Mutating a minibinder against an Acinetobacter NTF2 family protein

The starting design is a helical minibinder of 65 residues that lies across the strands of its target, a nuclear transport factor 2 (NTF2) family protein from Acinetobacter baumannii. The structures and binding effects described here are plausible, but all are computed rather than measured.

Target sequence: MEKFSIASLLDDLLNHPELPLEEFFTRYFSKDYKQCTNGQWDNLDTFAQHALKLREVVKVAKIEVLDELHDAKLYADRHRVYITKYDGTQVVQEVYLFAELNSLGKLIRTQETTLMLEGNEGDREIGTLK

Starting design: SIEEYYRKKYKKMTYAELRAEAKEYGMEYELAGSVDDIEEAQFLLTVRSVLEVAEEKRKAEAAAQ

The two are predicted to dock like this:
Amino acid sequence: MEKFSIASLLDDLLNHPELPLEEFFTRYFSKDYKQCTNGQWDNLDTFAQHALKLREVVKVAKIEVLDELHDAKLYADRHRVYITKYDGTQVVQEVYLFAELNSLGKLIRTQETTLMLEGNEGDREIGTLK
Amino acid sequence: SIEEYYRKKYKKMTYAELRAEAKEYGMEYELAGSVDDIEEAQFLLTVRSVLEVAEEKRKAEAAAQ
């Protein structure tokens, strides 16, 4: 079993719109990450709507992992995302990420900060998982 | 854990101290321009420090072989 990779996650999300989002979430996210409140998957539902919008805007993405750590349940990385939008414009972001993984290597929480390296003012949200 | 250590370290710092620390990583302008929330600055430096320590450990292990 391969270790968790942010590059695989982002490639499946952004470059493979034919992969149903339900399968994408099952592949990378623990059910514990999406703790139910009143029978709803609160964080998953919000993220799914965000993911749908990203797939409408992003034509193709290249992901470059610059530094990465797996240490027990902690995953950390620094990565860049090079995005080409359907309108032809380009966005480059550098992302600093912590994640907690379960024993199956699936995400149970994440936190990130994104630095905009190239892009228009309206693109600030394109590289976030929020 | 290494995550807890650096989270605690940077939580105690003022923004001026965080900027001085960022200068060592070549990130002073990012904290001054792109990251204007102290909690985000603390997080950014925490991740950078954790990754740097992990890289140093890998280099030391390789040199010992």

The binder's fourth helix supplies most of the interface. Its Phe43, Leu44, Thr46, Val47 and Val50 cover a patch around target Tyr96, Phe98 and Thr113, while its Leu51 and Ala54 reach the strand carrying target Asp67 and Leu69. The first helix touches target Phe98, and the third meets target Tyr96 and Leu115. Each step mutates the working design, meaning the best so far, and is compared with it.

What does R7N/F43Y/R58A do? Predicted affinity decreases sharply, and the starting design stays. Binder Arg7 normally hydrogen-bonds to target Gln111, binder Phe43 rests against target Phe98 and Gln111 through Thr113, and binder Arg58 only grazes target Glu68. The variant has no reliable pose, so the effects of shortening the arginines and adding a ring hydroxyl cannot be traced.

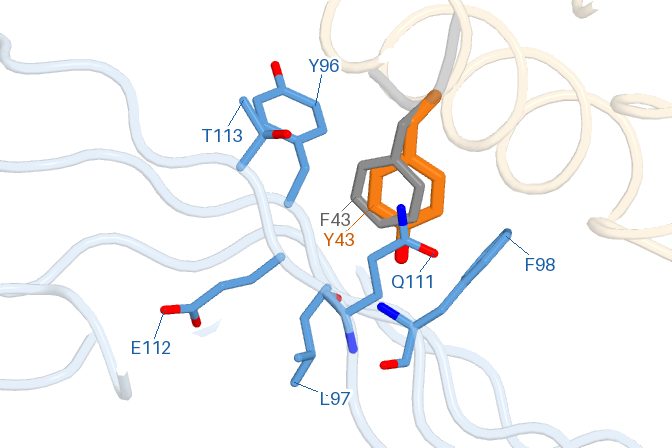
F43Y is overlaid on the earlier pose near target Phe98 and Gln111, with the old side chain gray, the new one orange and target residues blue. In every panel, a dashed line is a polar contact in that particular model; the text follows the consensus of the predictions, so the two can differ.

How does S34L/E40S/R48K fare? It ranks better and becomes the working design. Binder Leu34 touches target Leu115 as the serine did, while binder Ser40 gives up the glutamate's hydrogen bond to target Thr113. Binder Lys48 loses the arginine's contact with target Tyr96 and remains near the like-charged target Arg78. A greasier partner for Leu115 may help, but the contacts do not clearly explain the gain.

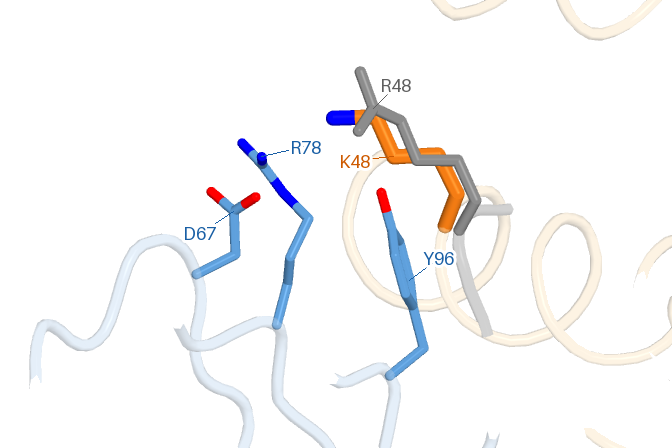
R48K is shown with target Asp67, Arg78 and Tyr96.

What follows from E30A/F43L/L44Q? Predicted affinity is much lower. Binder Ala30 escapes the glutamate's closeness to negative target Glu94 but loses target Leu115. Binder Leu43 keeps the ring's partners, and binder Gln44 trades Leu115 for target Thr113. Thinner hydrophobic cover may outweigh a new hydrogen bond from binder Ser40 to Thr113.

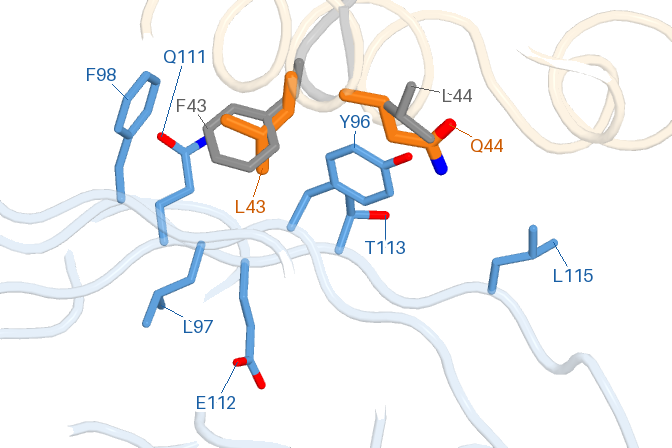
F43L/L44Q is shown with target Tyr96, Phe98, Thr113 and Leu115.

What about A20E/V47L/R58E? It ranks far worse, and no dependable pose emerges. In the working design, Ala20 on the second helix has no lasting target contact and Arg58 has very little, whereas Val47 sits against target Tyr96 and Phe98. Leucine could crowd those rings, though the added negative charge may also matter.

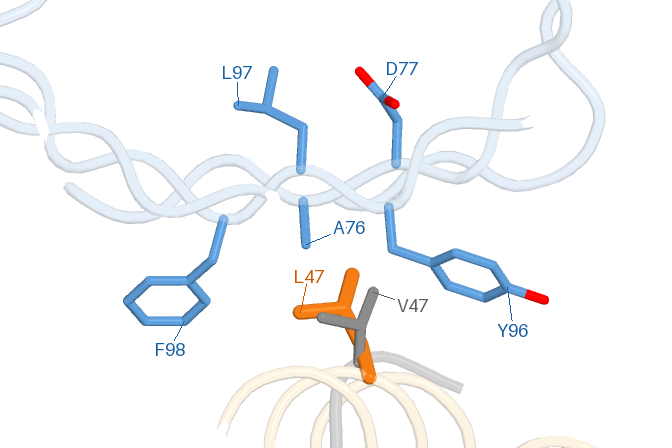
V47L is shown with target Ala76, Tyr96 and Phe98.

How does R7A/L34M/L51R compare? It is predicted to diminish binding greatly, and its placement is uncertain. Alanine cannot make binder Arg7's hydrogen bond to target Gln111, while methionine keeps position 34 hydrophobic. Binder Leu51 normally nestles among target Asp67, Glu68 and Ala76 through Arg78, where a long, charged arginine may fit poorly despite the nearby acids.

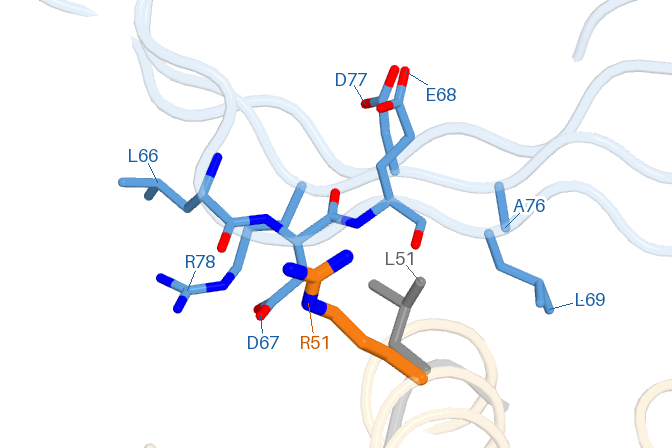
L51R is overlaid on the earlier pose near target Asp67, Ala76 and Arg78.

What is the effect of E30Q/F43M? Predicted affinity decreases steeply. Binder Gln30 keeps contact with target Leu115 and removes the like charge beside target Glu94, which looks harmless. Binder Met43 still reaches target Phe98, Gln111 and Thr113 but loses Glu112. The flexible chain may be a poor substitute for a flat ring, although neither mutation is isolated.

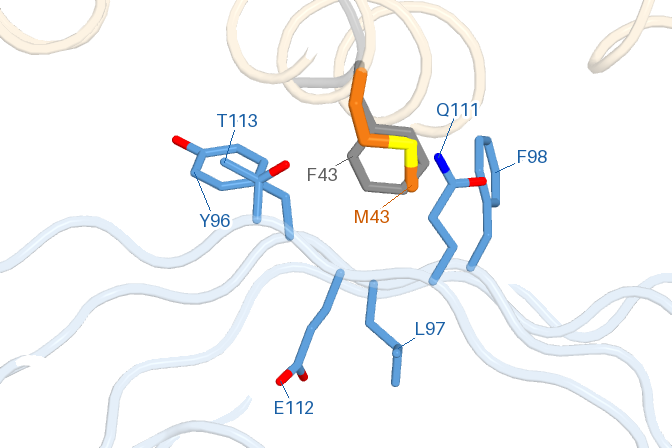
F43M is shown with target Phe98, Gln111, Glu112 and Thr113.

Where does E3R/R7V/E30M rank? It ranks far worse. On the first helix, binder Glu3 normally touches target Leu74 and Phe98, and binder Arg7 bonds to target Gln111, which valine's side chain cannot do. Methionine removes the charge at binder position 30, beside target Glu94. Without a trustworthy pose, the new contacts are unknown.

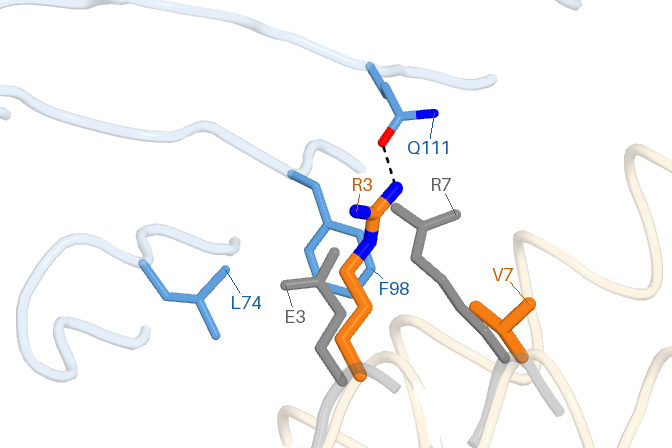
E3R/R7V is shown with target Leu74, Phe98 and Gln111.

What happens with F43L/L51A? Predicted affinity is far lower, and the binder cannot be placed with confidence. Both mutations shrink side chains on the fourth helix, one facing target Phe98 and the other target Ala76. Losing bulk at two separate points plausibly leaves that helix poorly seated.

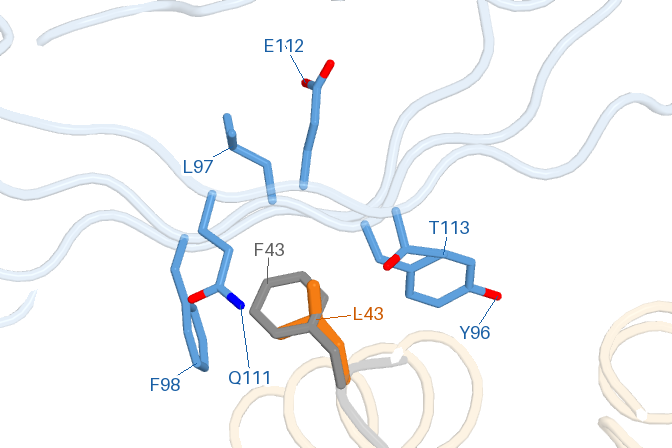
F43L is overlaid on the earlier pose near target Phe98 and Thr113.

How does M27I/F43T turn out? It is predicted to diminish binding substantially. Binder Ile27 only brushes target Tyr96, on which the methionine rests. Binder Thr43 hydrogen-bonds to target Gln111 but loses Phe98 and Thr113. New contacts elsewhere, including a salt bridge from binder Glu3 to target Arg109, apparently cannot replace the lost packing.

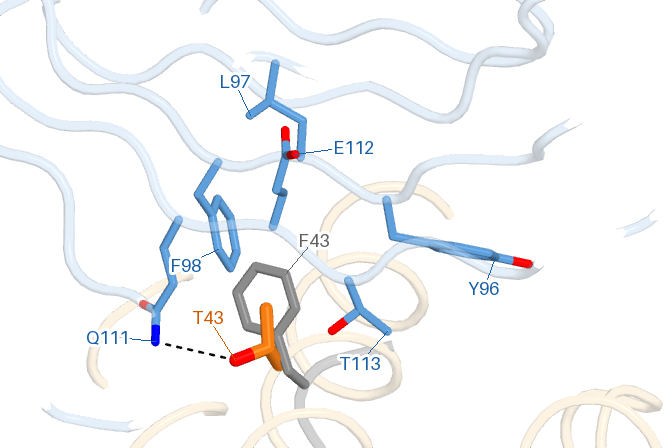
F43T is shown with target Phe98, Gln111 and Glu112.

What does V47L/L51A bring? Predicted affinity decreases greatly, with no reliable pose. The pair adds bulk where binder Val47 meets target Tyr96 and Phe98, and removes it where binder Leu51 meets target Asp67 and Ala76. Both positions stay hydrophobic, which suggests that shape matters as well as greasiness.

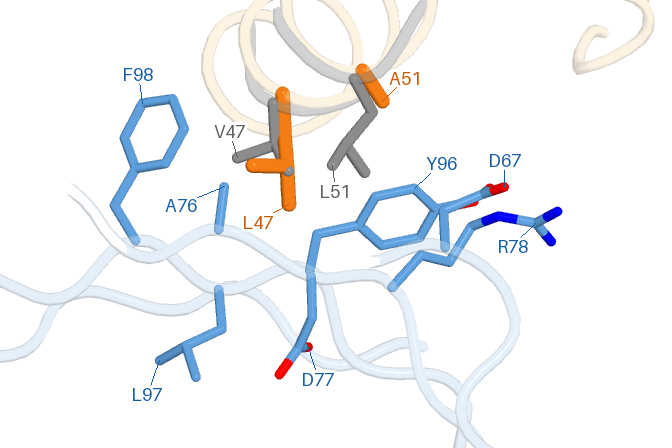
V47L/L51A is overlaid on the earlier pose near target Ala76, Tyr96 and Phe98.

And what of F43N/V47K/V50E? It ranks far worse and has no convincing placement. All three original binder residues lie against target Phe98. Surrounding that ring with an amide and two charges would mean stripping water from polar groups, a likely source of the penalty.

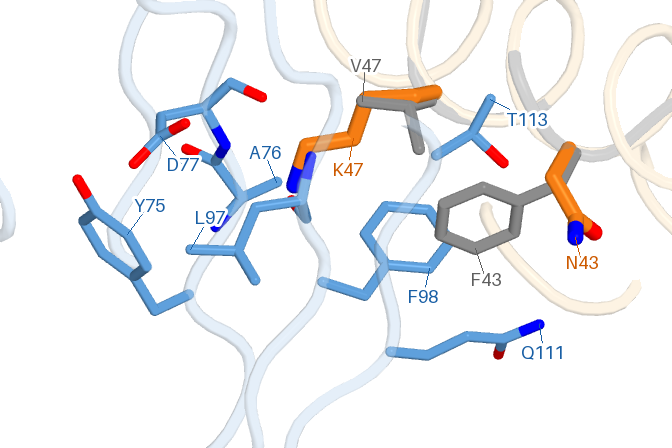
F43N/V47K is overlaid on the earlier pose near target Ala76, Phe98 and Gln111.

What changes with E3S/L34E/F43Y? Predicted affinity is much lower, and the binder adopts a different pose. Binder Ser3 now hydrogen-bonds to target Asp45 and the backbone of target Trp41, and binder Glu34 loses the leucine's contact with target Leu115. Binder Tyr43 leaves the Phe98 patch, lying against target Trp41 and bonding to the backbone of target Phe29. These bonds belong to another site and say little about fit at the original one.

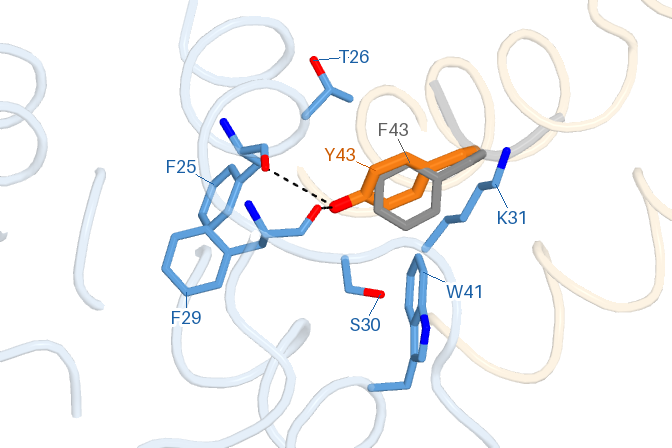
F43Y is shown near target Thr26, Phe29 and Trp41, with the old binder overlaid on the new pose.

How does L34Y/S40Y/F43I do? Predicted affinity decreases sharply, and the pose is uncertain. Bulky tyrosines replace binder Leu34, beside target Leu115, and binder Ser40, beside target Thr113, while position 43 swaps its ring for a branched chain. Crowding, loss of the ring or both could be responsible.

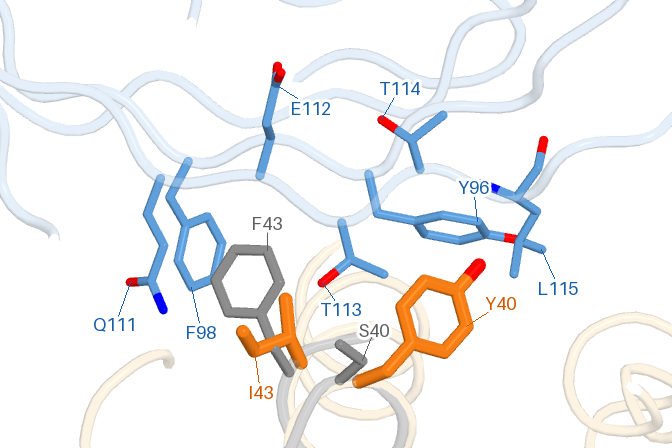
S40Y/F43I is overlaid on the earlier pose near target Phe98, Thr113 and Leu115.

What comes of R7N/V47L? It ranks far worse, with no dependable pose. Binder Asn7 may be too short to reach target Gln111, and binder Leu47 too large beside target Tyr96 and Phe98. Every variant with Leu47 so far ranks poorly, though each carries other mutations too.

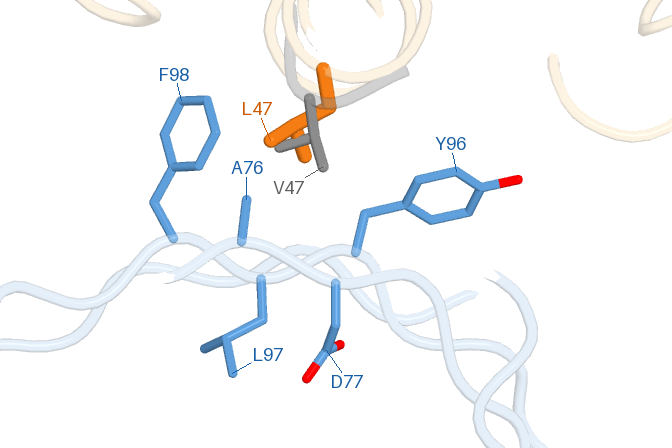
V47L is overlaid on the earlier pose near target Tyr96 and Phe98.

What does F43A do alone? It is predicted to diminish binding severely. Cutting binder Phe43 back to a methyl group removes the ring that spans target Phe98 and Gln111 through Thr113, and the binder no longer settles reliably. As a single mutation, this is the clearest evidence that the modelled interface depends on that side chain.

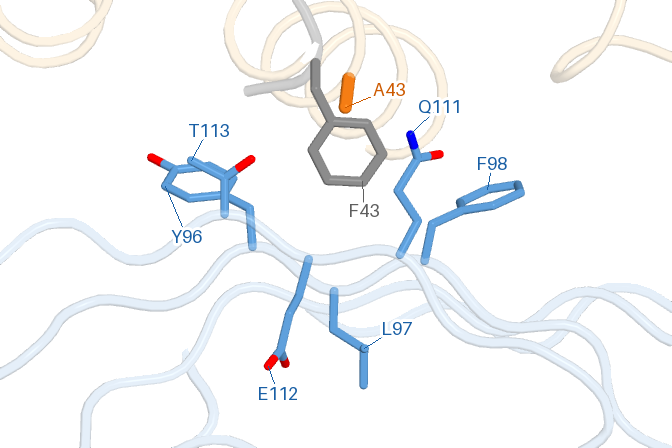
F43A is shown with target Phe98, Gln111, Glu112 and Thr113.

What does E30W do alone? Predicted affinity increases, and the mutation joins the working design. On the third helix, binder Glu30 touches target Leu115 but sits near the like-charged target Glu94. Trp30 instead hydrogen-bonds to Glu94 and spreads over target Tyr96 and Thr113 through Leu115. Variants with Ala, Gln or Met here also lose the charge yet rank worse alongside other mutations, so the indole's broad face and hydrogen-bond donor may be what counts. Elsewhere, binder Glu3 gains a salt bridge to target Arg109, which binder Arg7 also approaches, and binder Leu34 and Leu44 lose touch with Leu115.

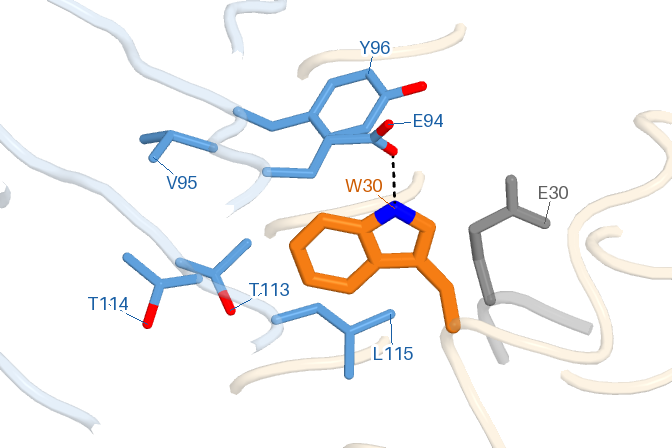
E30W is shown with target Glu94, Tyr96, Thr113 and Leu115.

How does A54I/E55R fare? It is predicted to boost binding, and both mutations are kept. Far along the fourth helix, binder Ile54 retains the alanine's contact with target Leu69 and also reaches Asp71. Binder Arg55 forms a salt bridge with target Asp67, where the glutamate has no stable partner. Binder Tyr29 also gains a hydrogen bond to target Arg78. Fuller packing and complementary charge may both contribute, but their shares cannot be separated.

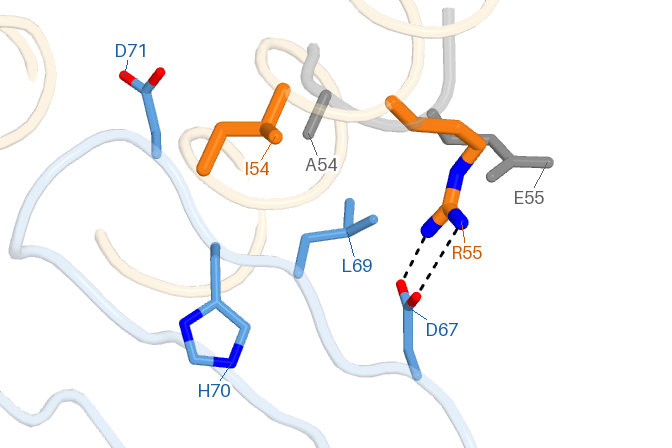
A54I/E55R is shown with target Asp67, Leu69 and Asp71.

The best design overall carries E30W/S34L/E40S/R48K/A54I/E55R. It ranks far better than the start, and its interface is predicted with confidence.

Final design: SIEEYYRKKYKKMTYAELRAEAKEYGMEYWLAGLVDDIESAQFLLTVKSVLEVIREKRKAEAAAQ

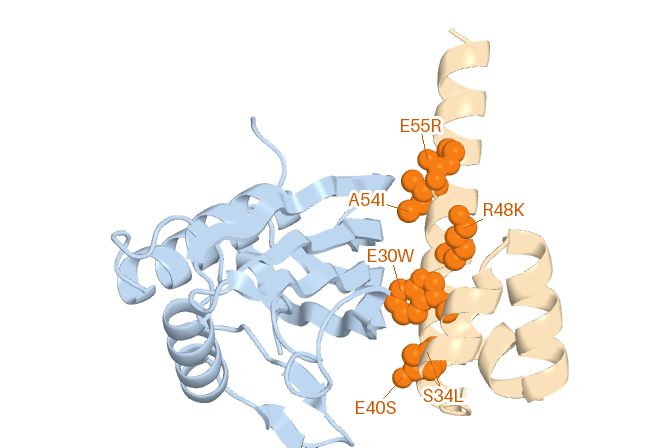
The whole final complex is shown with the target pale blue, the binder pale orange and side chains that differ from the start as orange spheres.

What does this target want from a binder? The predictions favor a closely fitted hydrophobic stripe across its strands: binder Phe43 against target Phe98 and Gln111 through Thr113, compact binder Val47 and Val50 beside Phe98, and binder Leu51 near target Ala76. They also favor tryptophan at binder position 30, covering target Tyr96 and Leu115 while donating a hydrogen bond to Glu94. Phe43 and Trp30 have the support of single mutations, whereas the other preferences are inferred from combinations.

Toward the acidic edge formed by target Asp67 and Asp71, the predictions favor a larger hydrophobic residue at binder position 54 with positive charges nearby, and binder Arg55, Lys57 and Arg58 all form salt bridges there in the final model. They argue against replacing Phe43 and, less certainly, against enlarging Val47, shrinking or charging Leu51, removing Arg7 or putting polar groups into the binder's hydrophobic stripe.